Side-chain changes in a minibinder against a VapC toxin

The target is a bacterial VapC family toxin from a type II toxin-antitoxin system.

Target sequence: MRLLFDTHLLLWFTAGDARFTAQAREMLGDVRNEPLFSSISIWEIGIKQAAGRPDFRWDAKEVETTLRRAGWGELPFNALHAQHAAALPLYHRDPFDRALIGQAISETVTLLTVDTTLTRYPGPILLVYP

Starting binder sequence: MRSRRRRRRLRRRALKRLYNIFSFLLDKFLKKVKRGEDPEETFEEFISRISSFVRIIIRRLRQ

Predicted starting complex, target first:
Amino acid sequence: MRLLFDTHLLLWFTAGDARFTAQAREMLGDVRNEPLFSSISIWEIGIKQAAGRPDFRWDAKEVETTLRRAGWGELPFNALHAQHAAALPLYHRDPFDRALIGQAISETVTLLTVDTTLTRYPGPILLVYP
Amino acid sequence: MRSRRRRRRLRRRALKRLYNIFSFLLDKFLKKVKRGEDPEETFEEFISRISSFVRIIIRRLRQ
Repeated sequence: MRLLFDTHLLLWFTAGDARFTAQAREMLGDVRNEPLFSSISIWEIGIKQAAGRPDFRWDAKEVETTLRRAGWGELPFNALHAQHAAALPLYHRDPFDRALIGQAISETVTLLTVDTTLTRYPGPILLVYP
Repeated sequence: MRSRRRRRRLRRRALKRLYNIFSFLLDKFLKKVKRGEDPEETFEEFISRISSFVRIIIRRLRQ
């Protein structure tokens, strides 16, 4: 399967953080799966980096470089993804998460997330809760 | 026959995945030590993480 990891999972993976859940490790360890990151997640990280939060220590360029070196593929965001994202019911208001769901529906890829509220959406969403 | 060819292909994918994860984790370890983190504690963390992925990959290949 092609697996799209949400932004939190990307940050935990690149940091070597134990919060990258056991289920997420199981999915990544199955080589039948292809791990992907979204350009939307890179944008979200860049916005948070530019905001200057003292607890936000990630660099968007470094995260992207790390993911590519680890063998992850990019899922670029396009207009079709945007149309699907815009059509989603308003169960969840975070535009970055809605964009990821729109990509998952559009490309028929599985979105991995720790956020239980996203499972209300139709589409291939897998909860990898610890 | 088909099982043997599929298993051989998946083993090659597993080696590539493991190499990429190992390279990433090794780089992380070296950077942490260079920044002054405790080398023994950081090494144990690195070993634990790579061991976890090796076990998962081997188990999943058997499935």

Every structure and binding outcome here is a prediction drawn from a modelled interface, not a measurement.

Are F24H and S52E together likely to strengthen binding? Yes, likely, and this variant becomes the parent sequence. The binder's Phe24 rests against target Phe13, Thr14, Thr66 and Ala70. His24 gives up Thr66 and Ala70, but its polar ring hydrogen-bonds to the Phe13 backbone. Binder Ser52 only grazes target Arg25, whereas the longer, negative Glu52 forms a salt bridge with it. Either change could account for the gain.

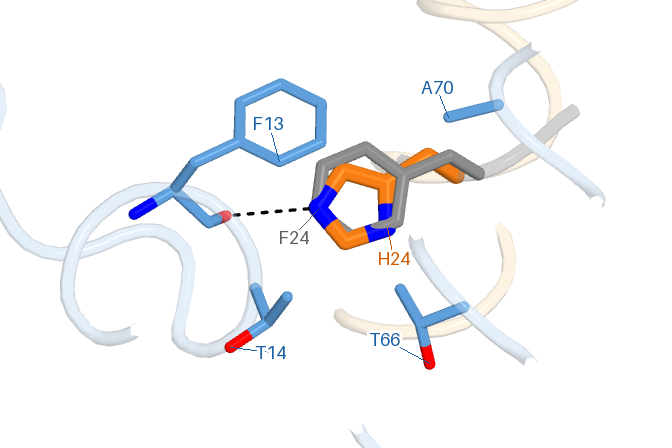
F24H beside target Phe13, Thr14, Thr66 and Ala70, with the old side chain gray, the new one orange and target residues blue. Dashes in these pictures mark polar contacts in a single prediction; the discussion ignores those that don't recur across predictions.

Do N20H and R60K tend to improve or spoil binding? They are predicted to do neither, so the parent sequence stays. Binder Asn20 touches target Ala70, while His20 also reaches Gly71 and hydrogen-bonds to the Arg69 backbone. Binder Lys60 preserves arginine's salt bridge to target Glu26, contact with Asp30 and backbone hydrogen bond to Arg32. Binder Ile21 leaves target Leu28, perhaps offsetting the added contacts.

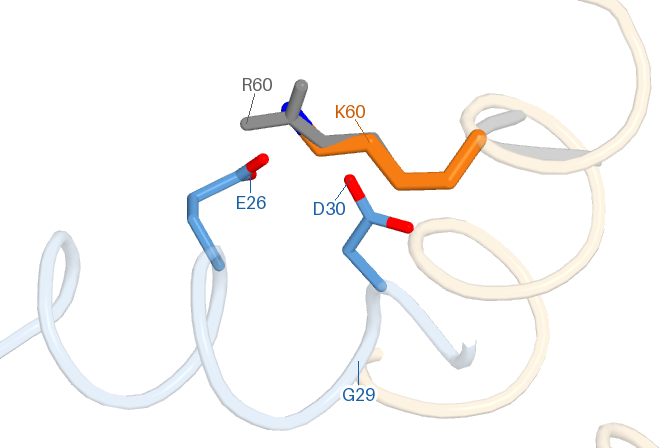
R60K beside target Glu26, Gly29 and Asp30.

What would you predict for target engagement after F53A and R60K? Probably much weaker engagement, and the variant is dropped. The binder can no longer be placed reliably. Its Phe53 normally lies against target Arg25 and Leu28, a surface that alanine is too small to cover. Since the previous variant tolerates Lys60, the missing ring is the likelier cause.

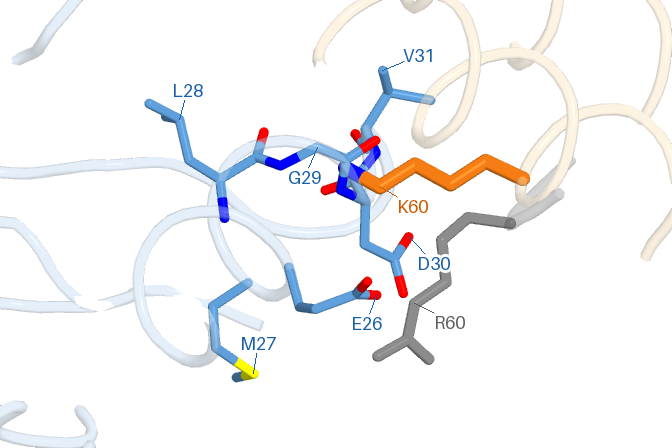
R60K, with the variant laid onto the earlier pose, near target Glu26 through Val31.

How would R49K and E52L change the binder's engagement? They are predicted to weaken it greatly. Binder Arg49 sits against the similarly charged target Arg25, while Lys49 instead hydrogen-bonds to the target's Gly16 backbone. Binder Leu52 has no charge and scarcely reaches Arg25. Binder Lys28 gains a bond to the target's Ala15 backbone, and binder Ile21 loses target Leu28. The lost salt bridge plausibly outweighs the new bonds.

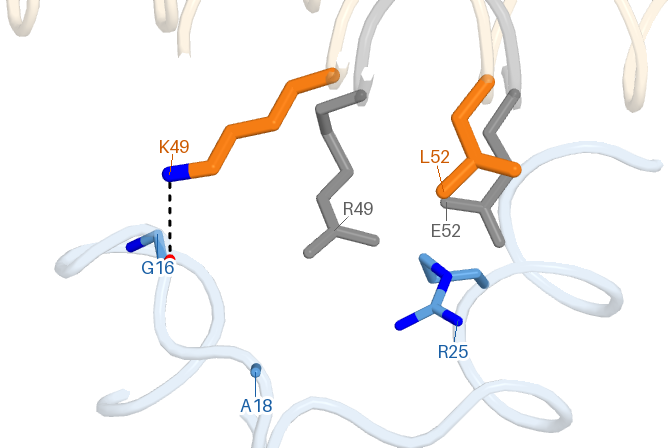
R49K and E52L near target Gly16, Ala18 and Arg25.

After R13E and N20D, does the binder attach better than before? No, it is expected to attach less well. Binder Arg13 leans on target Val31, which Glu13 hardly reaches. Binder Asp20 still touches target Ala70, and binder Phe53 gains target Gly29. Reduced cover of Val31 or an unpaired negative charge beside Ala70 could be responsible.

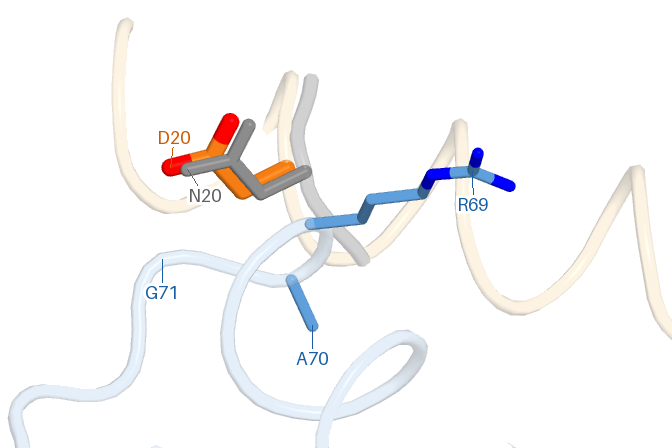
N20D beside target Arg69, Ala70 and Gly71.

Are K31T and E52M likely to strengthen binding? No, they probably weaken it. Binder Lys31 forms a salt bridge with target Glu62, but the short Thr31 makes no lasting contact. Binder Met52 trades the bridge to target Arg25 for a glancing touch, and binder Lys28 loses its bond to the target's Thr14 backbone. Both changes remove a charge pair, so neither can be singled out.

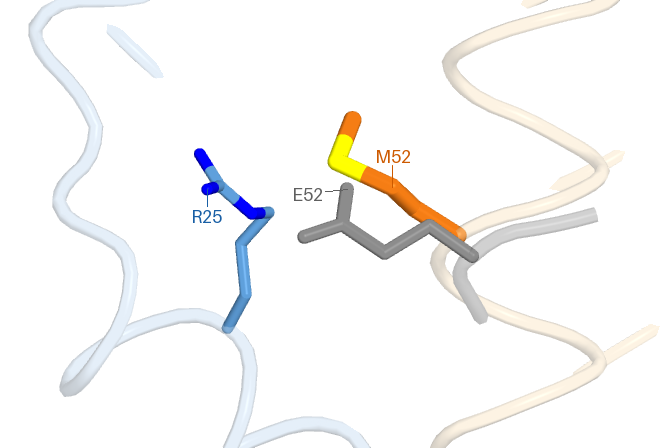
E52M beside target Arg25.

Would R17A and R49T improve or spoil binding? They are predicted to spoil it badly, leaving no dependable binding arrangement. In the parent sequence, Arg17 hydrogen-bonds to the backbones of target Leu28 and Asn33 and lies against Val31. Alanine has neither that reach nor the side-chain donors. This may remove an anchor, although binder Arg49, which touches target Arg25, is replaced too.

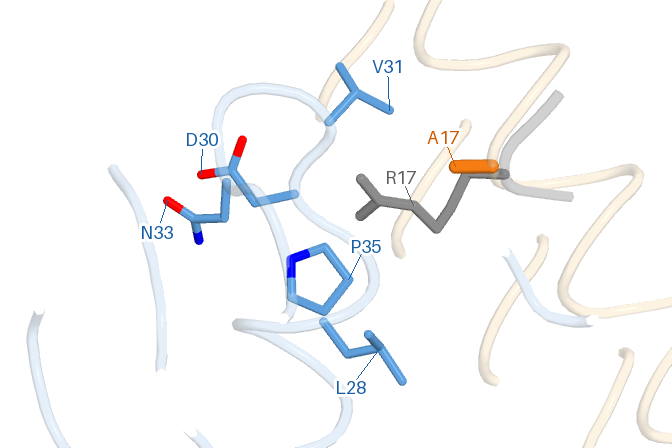
R17A among target Leu28, Asp30, Val31, Asn33 and Pro35.

What follows for target engagement from N20Y and R59Y? Probably far weaker engagement. Binder Tyr20 keeps asparagine's contact with target Ala70 and adds Gly71, without the backbone bond histidine makes. Binder Arg59 pairs with target Glu26, whereas Tyr59 finds no stable partner, and binder Ile21 loses target Leu28. The broken salt bridge is a reasonable suspect, though tyrosine's bulk at position 20 may contribute.

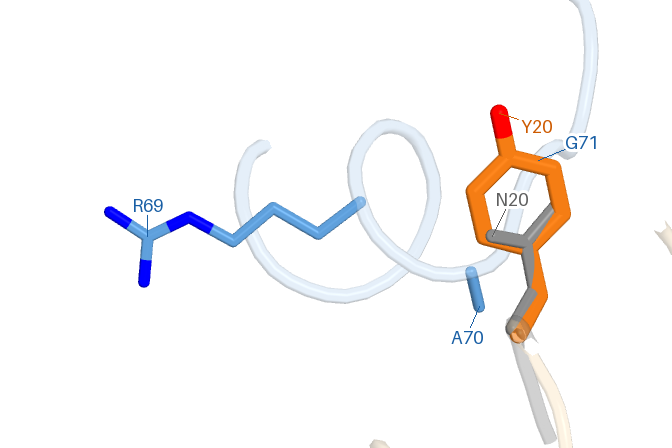
N20Y beside target Arg69, Ala70 and Gly71.

How would H24R and R60N alter engagement? They are expected to weaken it sharply, and the modelled complex becomes unreliable. Binder His24 fits a compact ring against target Phe13 and Thr14, where a long, charged arginine may not settle. Binder Asn60 lacks the charge with which Arg60 pairs with target Glu26. Either could disrupt the fit.

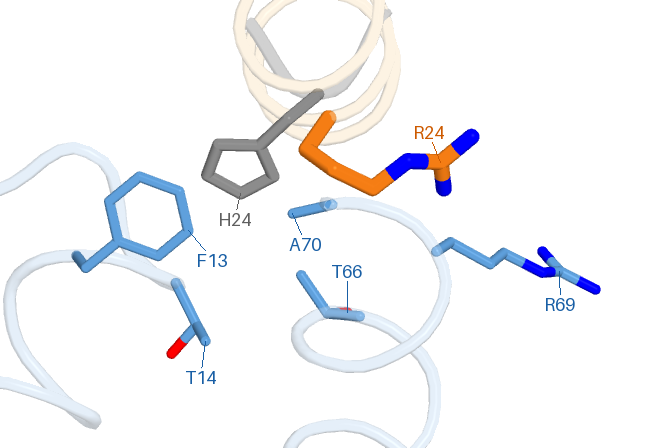
H24R among target Phe13, Thr14, Thr66, Arg69 and Ala70.

With R17Y and I57E, does the binder attach better? No, it is predicted to attach far less well, with no trustworthy placement. Tyrosine is unlikely to reproduce binder Arg17's bonds to the target backbone at Leu28 and Asn33. Binder Ile57 covers target Gly29, so glutamate would bring a charge against a residue unable to balance it.

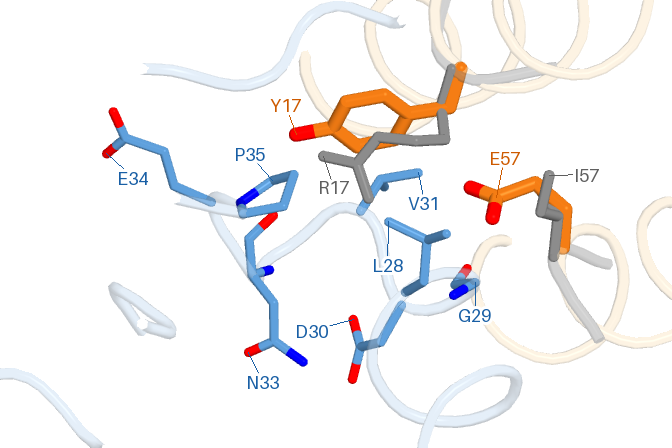
R17Y and I57E, with the variant laid onto the earlier pose, near target Leu28, Gly29, Val31 and Asn33.

Are E52R and I57L likely to strengthen binding? No, they probably weaken it severely, and no convincing complex emerges. Reversing binder Glu52's charge would turn attraction to target Arg25 into repulsion, which fits the earlier losses at this position. Binder Leu57 stays hydrophobic, but its different branching could also disturb the fit over target Gly29.

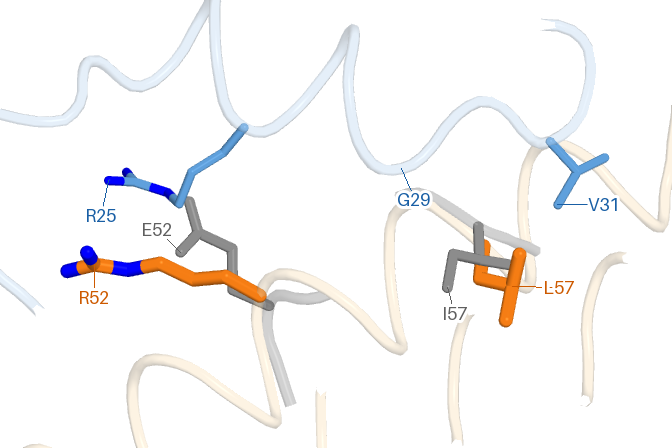
E52R and I57L near target Arg25, Gly29 and Val31.

Do N20V and K28R tend to help or harm binding? Neither, by prediction, so they are not kept. Binder Val20 touches target Ala70 as asparagine does. Binder Arg28 retains lysine's contact with target Ala15 but not its hydrogen bond to the Thr14 backbone, which suggests that this bond is dispensable.

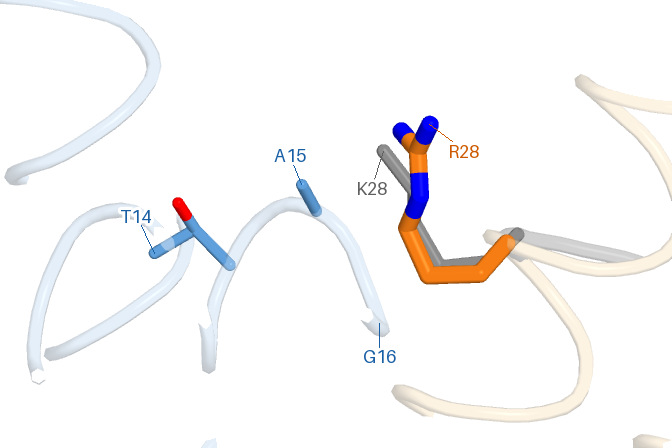
K28R beside target Thr14, Ala15 and Gly16.

What consequence would you predict for R6Q and I56L? Probably weaker engagement. Binder Gln6 removes a positive charge near target Arg32 and makes no lasting contact. Binder Ile56 spans target Arg25, Glu26 and Gly29, but Leu56 misses Arg25. Binder Arg60 loses its backbone bond to target Arg32 while gaining a salt bridge to Asp30, and binder Phe53 and Ile57 pick up target Gly29 and Val31, respectively. These mixed shifts do not clearly explain the decline.

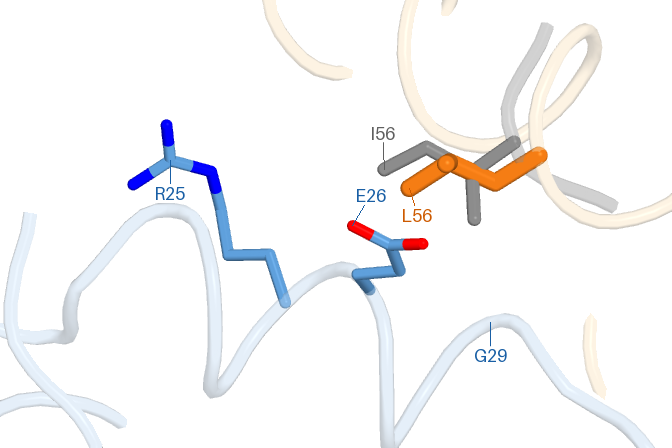
I56L beside target Arg25, Glu26 and Gly29.

How would R6A and E52Q affect engagement? They are predicted to weaken it. Binder Ala6 removes the like charge near target Arg32 without adding contact. Binder Gln52 resembles glutamate in shape, but offers target Arg25 a hydrogen bond in place of a salt bridge, and binder Lys28 loses its bond to target Thr14. The charge at position 52 seems to matter, although both variants lacking Arg6 also fare worse.

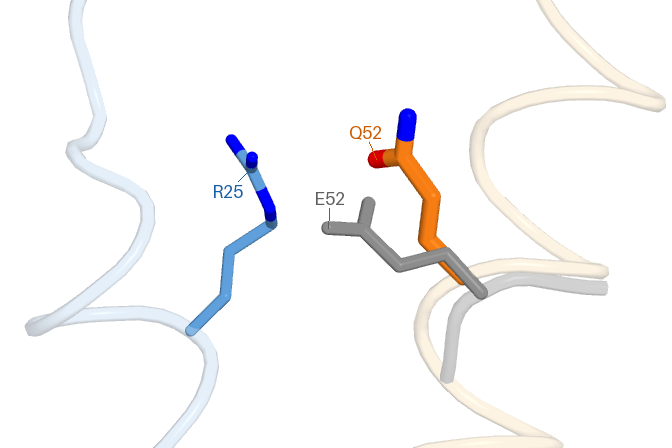
E52Q beside target Arg25.

After R17E and I57V, does the binder hold on better? No, it is expected to hold less well, and it adopts a different pose. Binder Glu17 cannot donate arginine's hydrogen bonds to target Leu28 and Asn33, and lies against Ala70 and Gly71 instead. Binder Val57 loses isoleucine's contact with target Gly29. The shift supports the idea that Arg17 positions the binder.

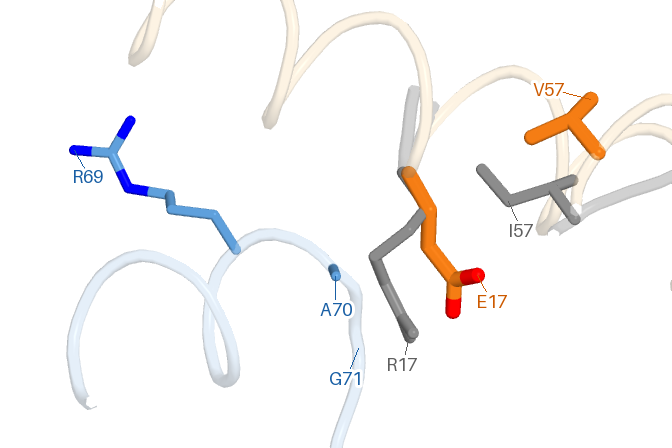
R17E and I57V, with the old binder laid onto the new pose, and target Arg69, Ala70 and Gly71.

Are N20H and K28L likely to strengthen binding? Yes, likely, and this variant becomes the parent sequence. Binder His20 again keeps target Ala70 while adding Gly71 and a bond to the Arg69 backbone. Binder Leu28 gives up lysine's bond to target Thr14 but offers Ala15 a nonpolar neighbour. Binder Ile21 loses the target's Leu28. Since N20H brings no gain alongside R60K, the benefit may come from leucine or from the combination.

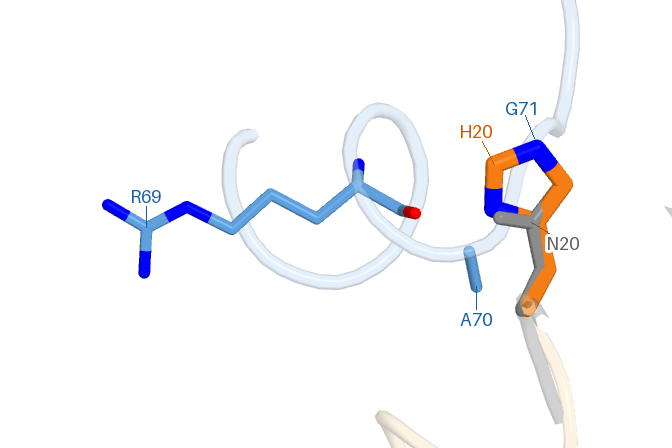
N20H beside target Arg69, Ala70 and Gly71.

Would R13L and R60K improve or spoil binding? They seem to do neither in the prediction, and the parent sequence stays. Binder Leu13 covers target Val31 as Arg13 does, suggesting that nonpolar contact is what counts there. Binder Lys60 retains arginine's interactions with target Glu26, Asp30 and Arg32.

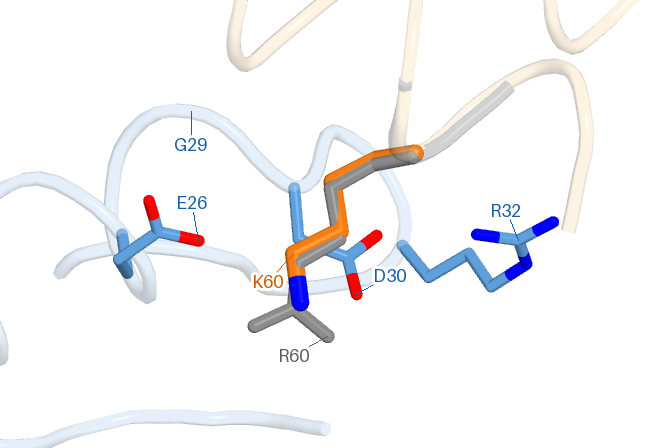
R60K beside target Glu26, Gly29, Asp30 and Arg32.

What would you expect of L26F and R60K? Probably no change in engagement, and neither is carried forward. Binder position 26 makes no sustained target contact as leucine or phenylalanine, and Lys60 again stands in for arginine. Binder Gln63 gains a backbone hydrogen bond to target Arg32, with no evident benefit.

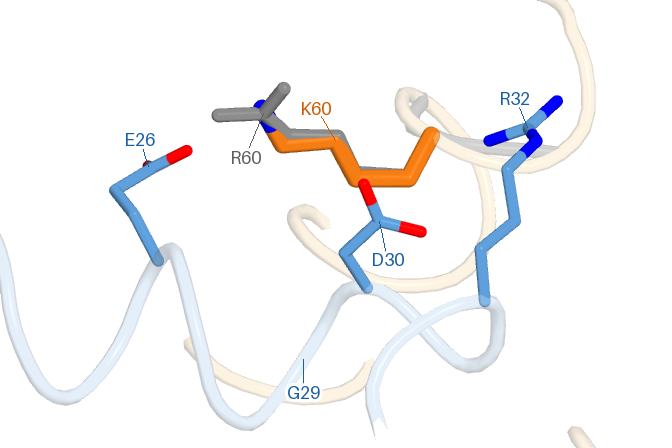
R60K near target Glu26, Gly29, Asp30 and Arg32.

How would I57V and R60K change engagement? They are predicted to leave it about the same, so the parent sequence stands. The smaller binder Val57 still reaches target Gly29, binder Lys60 keeps arginine's partners, and binder Ile21 regains target Leu28. Valine's tolerance here points to R17E as the likelier cause of the earlier shift in pose.

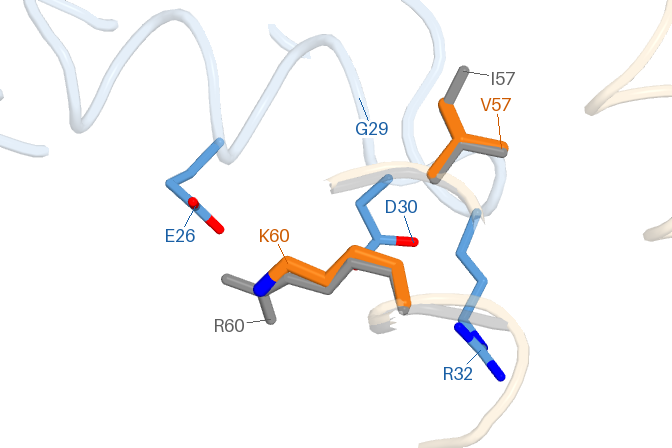
R60K and I57V near target Glu26, Gly29, Asp30 and Arg32.

The best design overall carries N20H, F24H, K28L and S52E. Its interface is modelled with confidence, and it is predicted to bind far better than the starting design.

Final binder sequence: MRSRRRRRRLRRRALKRLYHIFSHLLDLFLKKVKRGEDPEETFEEFISRISEFVRIIIRRLRQ

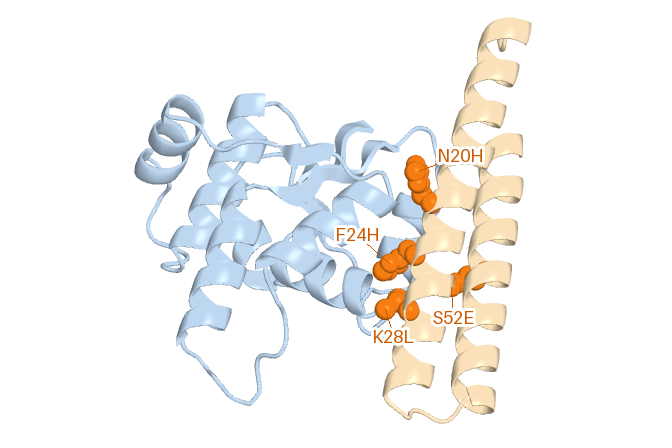
The final complex, with the target pale blue, the binder pale orange and side chains that differ from the start as orange spheres.

Along the binder's first helix, the predictions favor side chains that hydrogen-bond to the target's backbone: Arg17 for target Leu28 and Asn33, His20 for target Arg69, and His24 for target Phe13. Around these, they favor leucine at binder position 28 against target Ala15, arginine or leucine at position 13 over target Val31, and Lys31 opposite target Glu62.

Along the second helix, they favor complementary charges around a hydrophobic centre. Binder Glu52 pairs with target Arg25, while binder Arg59 and either arginine or lysine at position 60 pair with target Glu26. Between them, binder Phe53, Ile56 and isoleucine or valine at position 57 cover the target's surface from Arg25 to Gly29.

The predictions argue against replacing binder Arg17, shrinking Phe53, removing the negative charge at position 52 or the positive charges at 31, 59 and 60, and placing arginine at 24 or glutamate at 13 or 57. Because every variant pairs its changes, each of these single-position preferences remains an inference.